User: The target is a Roadblock/LAMTOR2 domain-containing protein from Dactylosporangium.

Target sequence: MTTDTELRGELLAELHRLRRAVPELTGCLVASTDGLLIVDDAETVVVEGVAALAAACLGVSQRIADSAGHEDFQEVLISSTGGHVAMYLAGNGAVLVLLAGAEANVARLHHEARRSIAVVSRVVATAALTFSQALPEPARW

Starting minibinder: SERLRRFYEESRRLRFEGLRIFQAFNVDVEEGERVLRQFRNWLRRIEAAEFPEEDLELAERLIRMARAMIELLEYDIERARRQ

Structure prediction before any mutation:
């Protein structure tokens, strides 16, 4: 609990930094690859629903990349006249989702997201190590 | 706690089933309704359960997740039935 609270706080701080660095963002979130929201900084969407849908989207998208013979799957961009949704794999087990307005510069969005991916990847790796040490030898359910 | 862990693991299985349904272009209504019922049952059970203070944050996150999944499933099922 205290360690988990600190790690979630570090993720939230990174989302706040990212929102300041990219003013065109209307929201951002970090979720597990199985669709559970971890932290968010967004106002106008049901973030838990976005987290679930993003996980589903990235899972299929990875299979598309694999089928194409492409290595190192990185991201999906959904572009609409109303804005962009950028989704990134962040380490083993997490996703980063950015919501941006239509006027956002996509190349810059991707550039700034790579910095945040590094932070998220590190925190997720730390959390996985912490949980592995704290949990009993394999609990089956 | 052991109780929260059981709820968490059950919800994880249901999330995998829900994500699979969302990946289909057209939802299988019978399968969607089955998963929806399971989420509704799970939600009733966790809302009736009592947890120690250290479990409350995760329990609340799981509850919010389940409500979002129910809403997504209801929307997809309704859309499929109108076709």
């Amino acid at each position: 609990m205290t360690t988990d609270t600190e790690l979630r706080g570090e993720l939230l701080a990174e989302l706040h930094r990212l929102r300041r660095a990219v003013p065109e963002l209307t929201g951002c979130l970090v979720a597990s690859t199985d669709g559970l929201l971890i932290v968010d900084d967004a106002e106008t969407v049901v973030v838990e629903g976005v987290a679930a849908l993003a996980a589903a989207c990235l899972g299929v998208s990875q299979r598309i990349a694999d089928s194409a013979g492409h290595e190192d799957f990185q991201e999906v961009l959904i572009s609409s006249t109303g804005g962009h949704v950028a989704m990134y794999l962040a380490g083993n087990g997490a996703v980063l989702v950015l919501l941006a307005g239509a006027e956002a510069n996509v190349a810059r969005l991707h550039h700034e997201a790579r910095r945040s991916i590094a932070v998220v990847s590190r925190v997720v790796a730390t959390a996985a190590l912490t949980f592995s040490q704290a949990l009993p030898e394999p609990a089956r359910w | 706690s052991e109780r929260l862990r059981r709820f968490y693991e059950e919800s994880r299985r249901l999330r995998f089933e829900g994500l699979r349904i969302f990946q289909a272009f057209n939802v299988d209504v019978e399968e969607g309704e089955r998963v929806l019922r399971q989420f509704r049952n799970w939600l009733r059970r966790i809302e009736a359960a009592e947890f120690p203070e250290e479990d409350l944050e995760l329990a609340e996150r799981l509850i919010r997740m389940a409500r979002a999944m129910i809403e997504l499933l209801e929307y997809d099922i309704e859309r499929a039935r109108r076709q």

Every structure and binding outcome here is predicted rather than measured.

The first round pairs Q23I with R64Y. The binder's Gln23, on helix 1, touches the target's Ala56 and Val60 and hydrogen-bonds to Arg63 and the Ala56 backbone. Binder Arg64, on helix 3, forms a salt bridge with target Glu48. What's the pair likely to do to binding?

Expert: Likely diminish it greatly. The binder can no longer be placed reliably, so the start remains the working design. Losing polar partners on both helices may be responsible, but the two effects can't be separated.

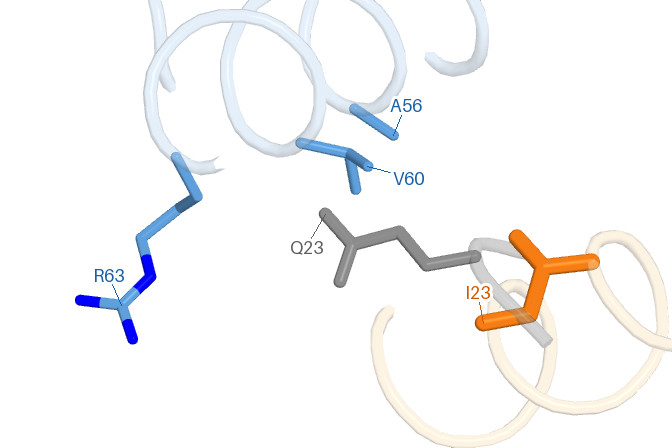
Q23I beside target Ala56, Val60 and Arg63, with the old side chain gray, the new one orange and target residues blue. Each close-up shows one of several predicted models, with close polar atoms joined by dashes; the text goes by what most predictions agree on, which may be fewer bonds.

User: Binder Arg15, on helix 1, holds target Asp34 through a salt bridge and a hydrogen bond to its backbone. Is the R15H variant's predicted binding stronger or weaker?

Expert: Much weaker, and no dependable bound arrangement emerges. Histidine is shorter and mostly uncharged, so it probably can't reproduce that grip.

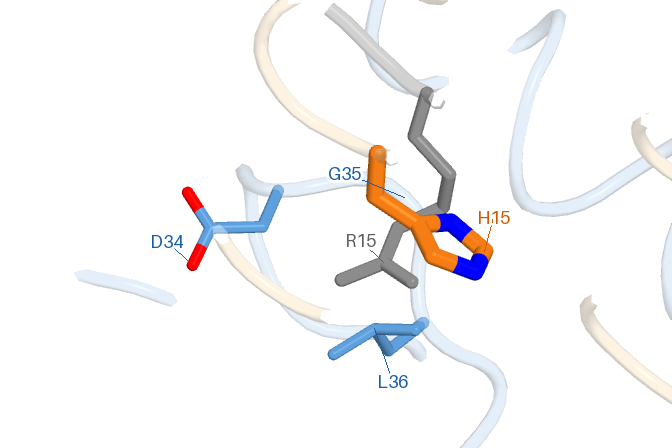
R15H with target Asp34, Gly35 and Leu36.

User: Binder Arg5, on helix 1, has no lasting target contact. Arg61, on helix 3, lies against the target's like-charged Arg8 and hydrogen-bonds to its Leu37 backbone. Does R5L with R61Q improve predicted binding?

Expert: No, it's roughly neutral, and neither is kept. Leu5 grazes target Pro136, while Gln61 retains the backbone bond and meets target Leu36. Any relief from repulsion may be offset by the loss of binder Glu57's salt bridge to target Arg8.

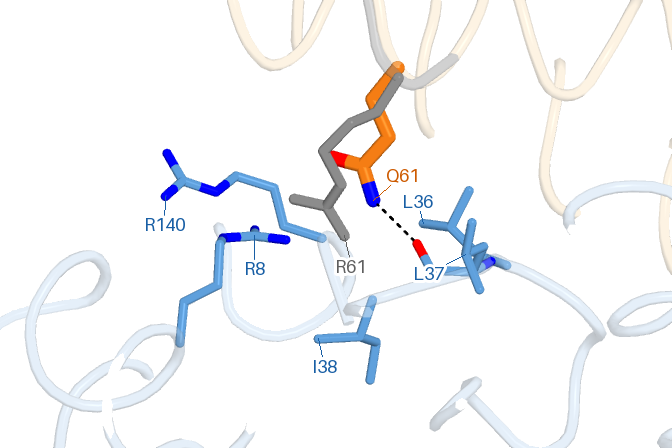
R61Q among target Arg8, Leu36, Leu37, Ile38 and Arg140.

User: R61Q returns alongside F22L. Binder Phe22, on helix 1, rests on target Leu53. What are these likely to do to binding?

Expert: Likely diminish it. Leu22 only skims target Ala52, Leu53 and Ala56, while Gln61 hydrogen-bonds to target Arg8 and the Leu37 backbone. Reduced hydrophobic contact at position 22 is a plausible cause, though neither substitution appears alone.

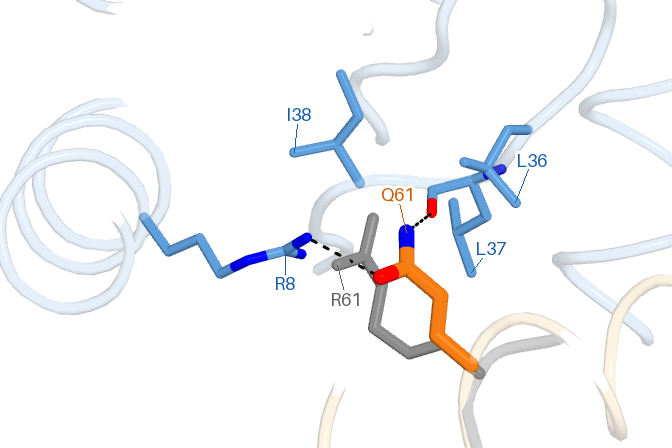
R61Q with target Arg8, Leu36, Leu37 and Ile38.

User: Binder Leu19, on helix 1, nestles against target Asp34, Ala52 and Ala56. Pick the word for L19V's expected binding: stronger or weaker?

Expert: Weaker. Val19 hardly reaches the alanines, the binder shifts, and its Gln23 loses the bond to the target's Ala56 backbone. Alanines protrude so little that this patch probably needs leucine's length.

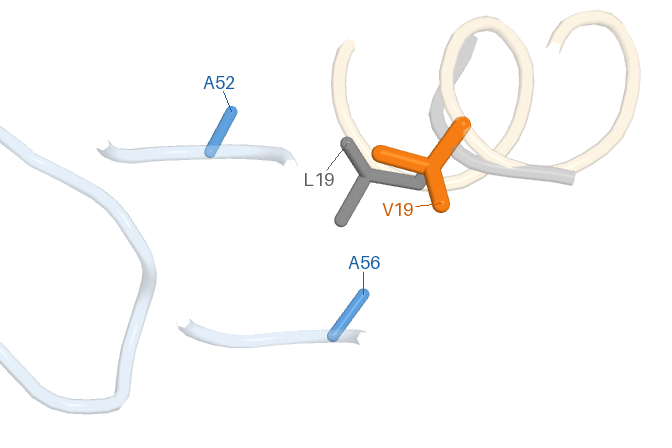
L19V near target Ala52 and Ala56, with the old binder overlaid on the new pose.

User: Binder Tyr8, on helix 1, brushes target Leu36, and Leu72, on helix 3, covers target Gly49 and Leu53. Does Y8E with L72F improve modelled binding?

Expert: No, it makes it worse. Phe72 adds target Val46, but Glu8 only grazes target Ala139, and binder Phe16 and Arg61 ease away from target Asp34 and Arg8, respectively. Either the added bulk or the lost tyrosine could be unsettling the fit.

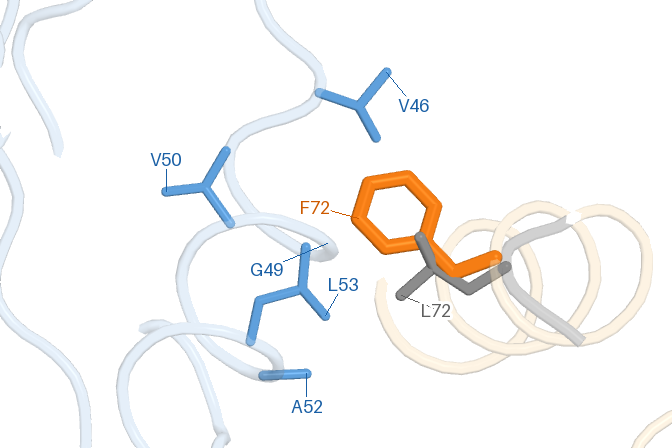
L72F among target Val46, Gly49, Val50, Ala52 and Leu53.

User: This round combines R61A and L62D on helix 3, where Arg61 bonds to the target's Leu37 backbone and Leu62 leans on its Leu36. What's the likely effect on binding?

Expert: Likely a large drop. Neither new residue holds a target contact, and binder Arg12 and Arg15 lose their salt bridges to target Asp34. Alanine lacks reach and aspartate is a poor partner for leucine, so both may contribute.

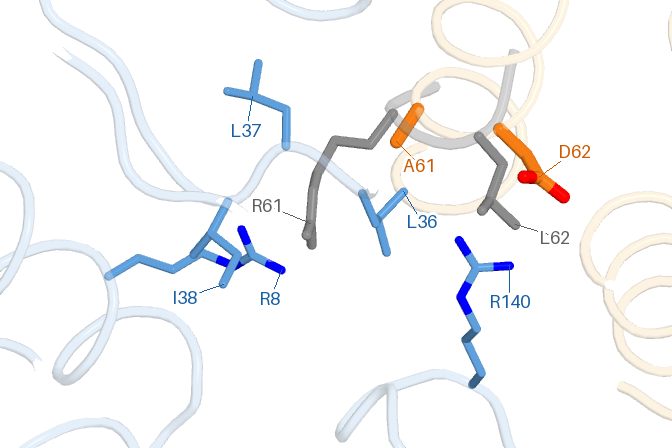
R61A and L62D with target Arg8, Leu36, Leu37, Ile38 and Arg140.

User: Binder Glu2, early in helix 1, has no consistent target partner. Is E2A predicted to bind more strongly or more weakly?

Expert: Neither; about equally, so it isn't adopted. Ala2 also finds no partner, which suggests the position matters little to the interface.

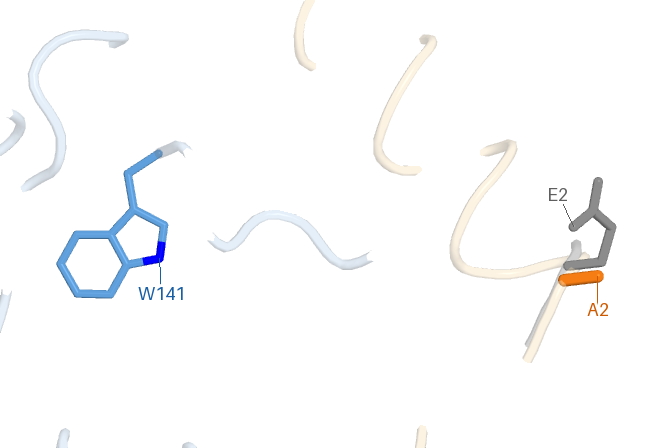
E2A with target Trp141.

User: Binder Phe16, on helix 1, sits against target Asp34. Does F16I improve predicted binding?

Expert: Yes, and it enters the working design. Ile16 makes only glancing contact with Asp34, so the contacts don't explain the gain. Perhaps a large ring is awkward beside that charged site.

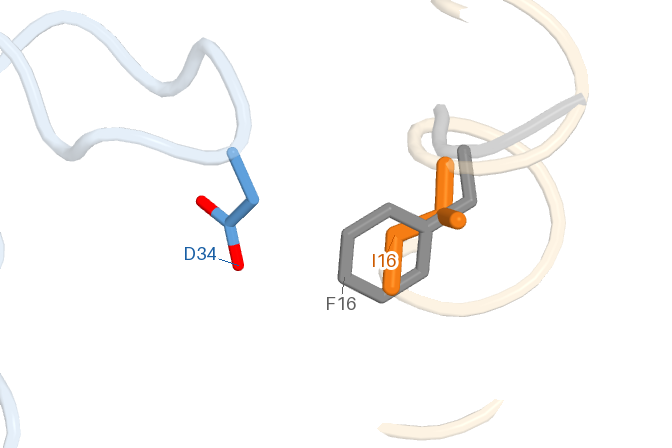
F16I beside target Asp34.

User: Binder Arg15 still bonds to target Asp34 and now also lies along Gly35 and Leu36. What's R15L likely to do to binding?

Expert: Likely diminish it sharply. Leu15 just brushes target Ala52, the binder moves, and its Arg12 also loses the Asp34 salt bridge. A side chain with no charge or hydrogen-bond donor apparently can't anchor this target loop.

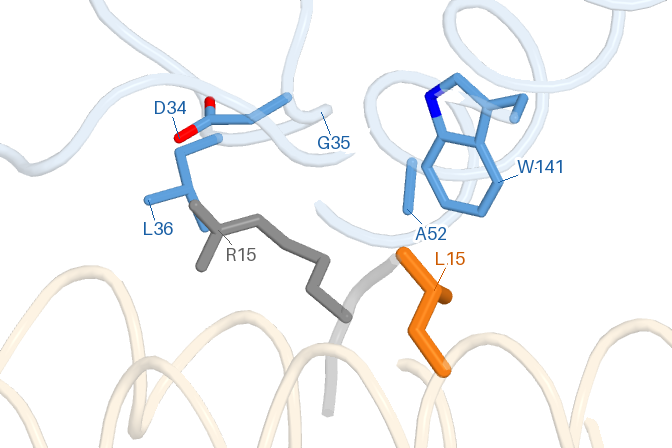
R15L with target Asp34, Gly35, Leu36, Ala52 and Trp141.

User: Binder Gln23 touches target Val60 and bonds to the Ala56 backbone, while binder Leu62 meets target Leu36. With Q23R and L62F, is expected binding stronger or weaker?

Expert: Weaker. Both keep their neighbours, but Arg23 lacks the hydrogen bond and brings positive charge near target Arg63. Binder Arg61 also loses its backbone bond. Repulsion, crowding by Phe62, or both could be at work.

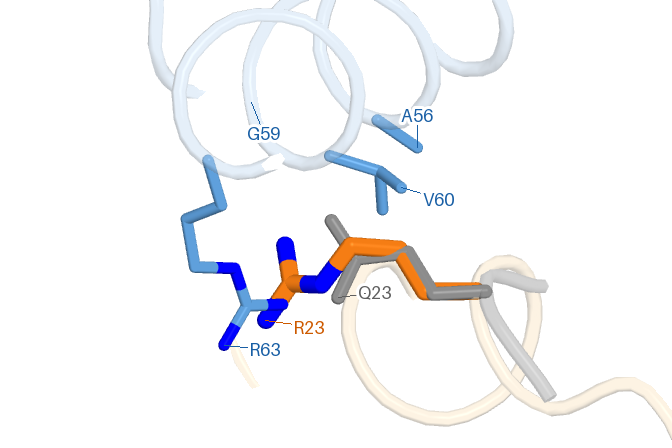
Q23R near target Ala56, Gly59, Val60 and Arg63.

User: Binder Gly32, in helix 2, and Pro52, in a loop, have no regular contact with the target. Does G32A with P52E improve computed binding?

Expert: Yes, and both join F16I in the working design. Neither new residue engages the target, so contacts offer no explanation. Alanine favors helices more than glycine does and might steady the fold, but either substitution could be responsible.

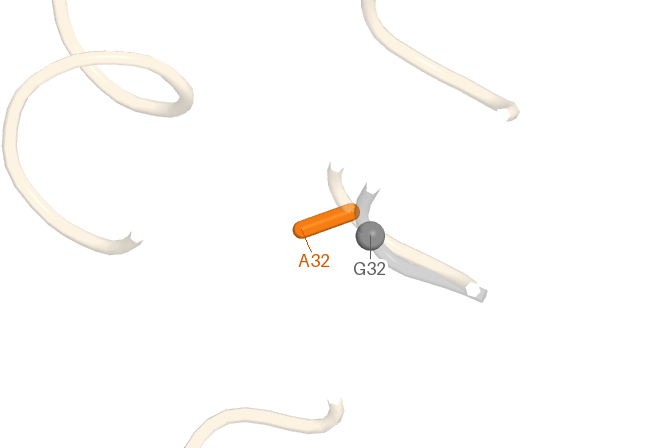
G32A, with no target residue near enough to draw.

User: What's Q23E alone likely to do to binding, given binder Gln23's contact with target Val60 and its bond to the Ala56 backbone?

Expert: Likely nothing, so the working design stands. Glu23 still rests on both residues without the hydrogen bond, suggesting that bond is dispensable.

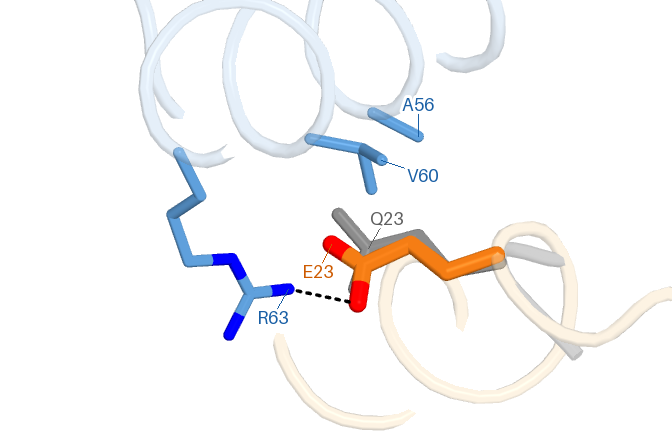
Q23E with target Ala56, Val60 and Arg63.

User: On helix 3, binder Glu57 forms a salt bridge with target Arg8, and Met69 lightly touches target Ala52. Pick the word for predicted binding with E57D and M69N: stronger or weaker?

Expert: Weaker. Asp57 keeps the bridge but sits near the target's negative Asp4, Asn69 still scarcely reaches Ala52, and binder Arg61 loses its bond to target Leu37. Either shorter side chain may seat helix 3 less well.

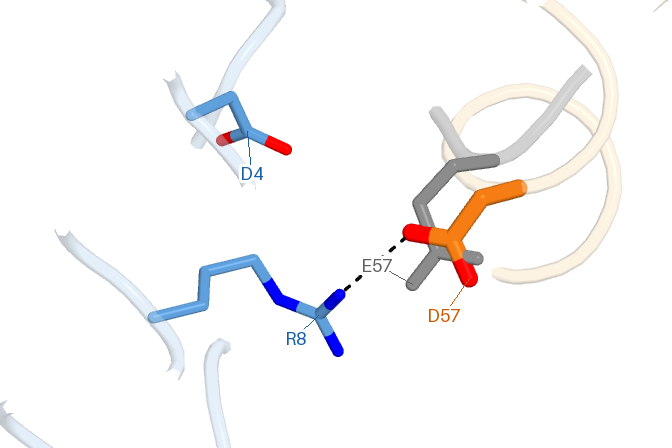
E57D with target Asp4 and Arg8.

User: Now Q23E comes with M69Y, replacing the glutamine against target Ala56 and Val60 and the methionine skimming target Ala52. Does this improve modelled binding?

Expert: Yes, and both are carried forward. Glu23 keeps those neighbours, while Tyr69 settles onto Ala52 and hydrogen-bonds to the target's Gly35 backbone. Binder Leu19 also gains target Ala55. Since Q23E alone is neutral, tyrosine probably supplies the gain, its ring filling space and its hydroxyl reaching the loop.

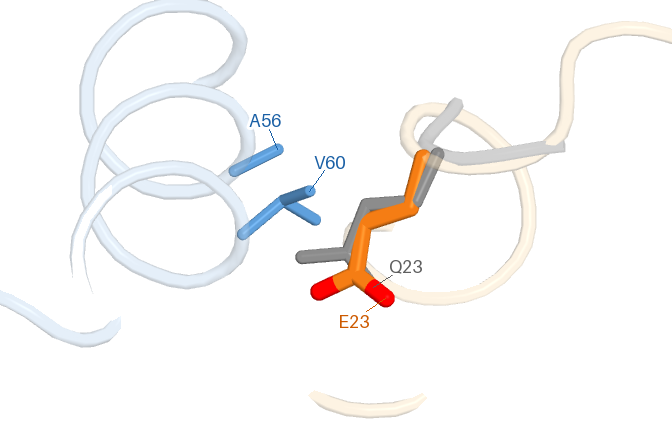
Q23E against target Ala56 and Val60.

User: Binder Arg15 holds target Asp34, and binder Glu57 pairs with target Arg8 near Asp4. What are R15N and E57L likely to do to binding?

Expert: Likely diminish it severely, with no trustworthy placement of the binder. Each substitution removes a salt-bridging charge, so the blame can't be divided, though the result fits the other Arg15 replacements.

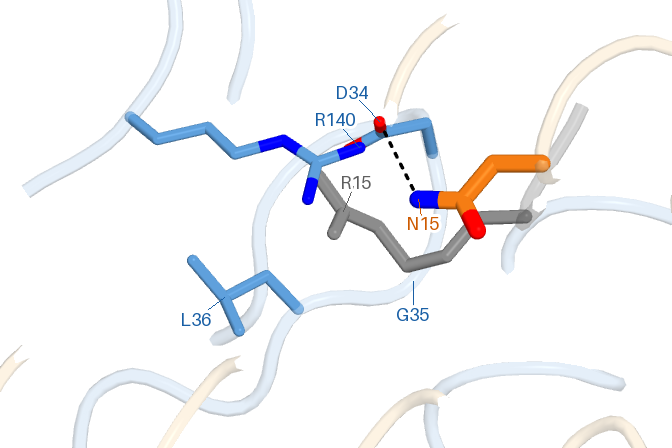
R15N with target Asp34, Gly35, Leu36 and Arg140.

User: Binder Tyr8 now lies against target Arg140, while Arg15 contacts target Asp34 and Leu36. With Y8L and R15Y, is expected binding stronger or weaker?

Expert: Much weaker. Leu8 has no stable partner, and Tyr15 keeps Leu36 but loses Asp34. New contacts from binder Arg61 and Met65 don't compensate. The missing arginine is again a plausible cause, although Y8L may contribute.

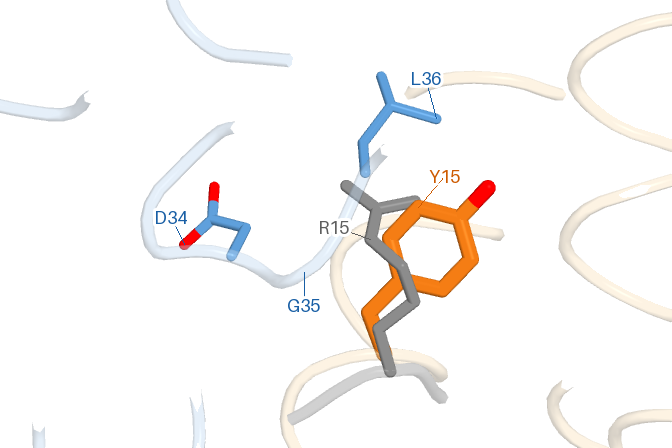
R15Y beside target Asp34, Gly35 and Leu36.

User: Which design comes out best overall?

Expert: The working design carrying F16I, Q23E, G32A, P52E and M69Y. It is predicted to bind far better than the start, with a confidently modelled interface.

Final sequence: SERLRRFYEESRRLRIEGLRIFEAFNVDVEEAERVLRQFRNWLRRIEAAEFEEEDLELAERLIRMARAYIELLEYDIERARRQ

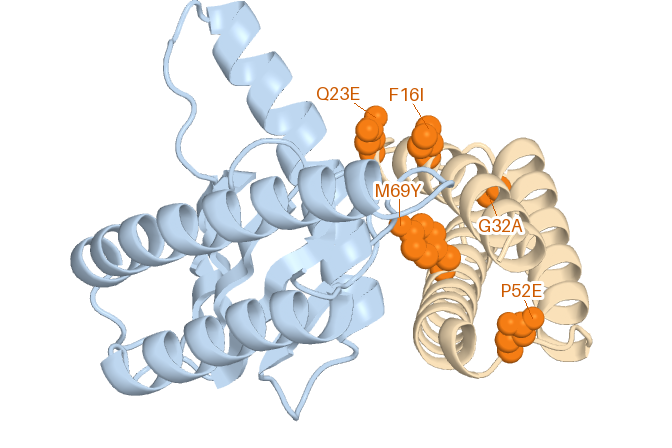
The final complex, with the target pale blue, the binder pale orange and side chains that differ from the start as orange spheres.

User: What does this target want from a binder?

Expert: The predictions favor positive charge at the target's Asp34 loop, supplied by binder Arg12 and especially Arg15. Further along helix 1, they favor hydrophobic side chains with enough reach, Leu19 and probably Phe22, over target Ala52, Leu53, Ala55 and Ala56. Binder position 16 prefers isoleucine to phenylalanine, and position 23 accepts glutamine or glutamate.

On helix 3, the favored design has Tyr69 linking target Ala52 and Gly35, nonpolar Leu62 and Met65 on target Leu36, and Leu72 over target Gly49 and Leu53. Binder Glu57, Arg61 and Arg64 provide polar links to target Arg8, the Leu37 backbone and Glu48, respectively, though the evidence on this helix comes from paired substitutions. Changes away from the interface can help too.

The predictions argue most clearly against replacing Arg15 or shortening Leu19. More tentatively, they disfavor negative charge facing target Leu36, positive charge near target Arg63 and giving up the salt bridge to target Glu48.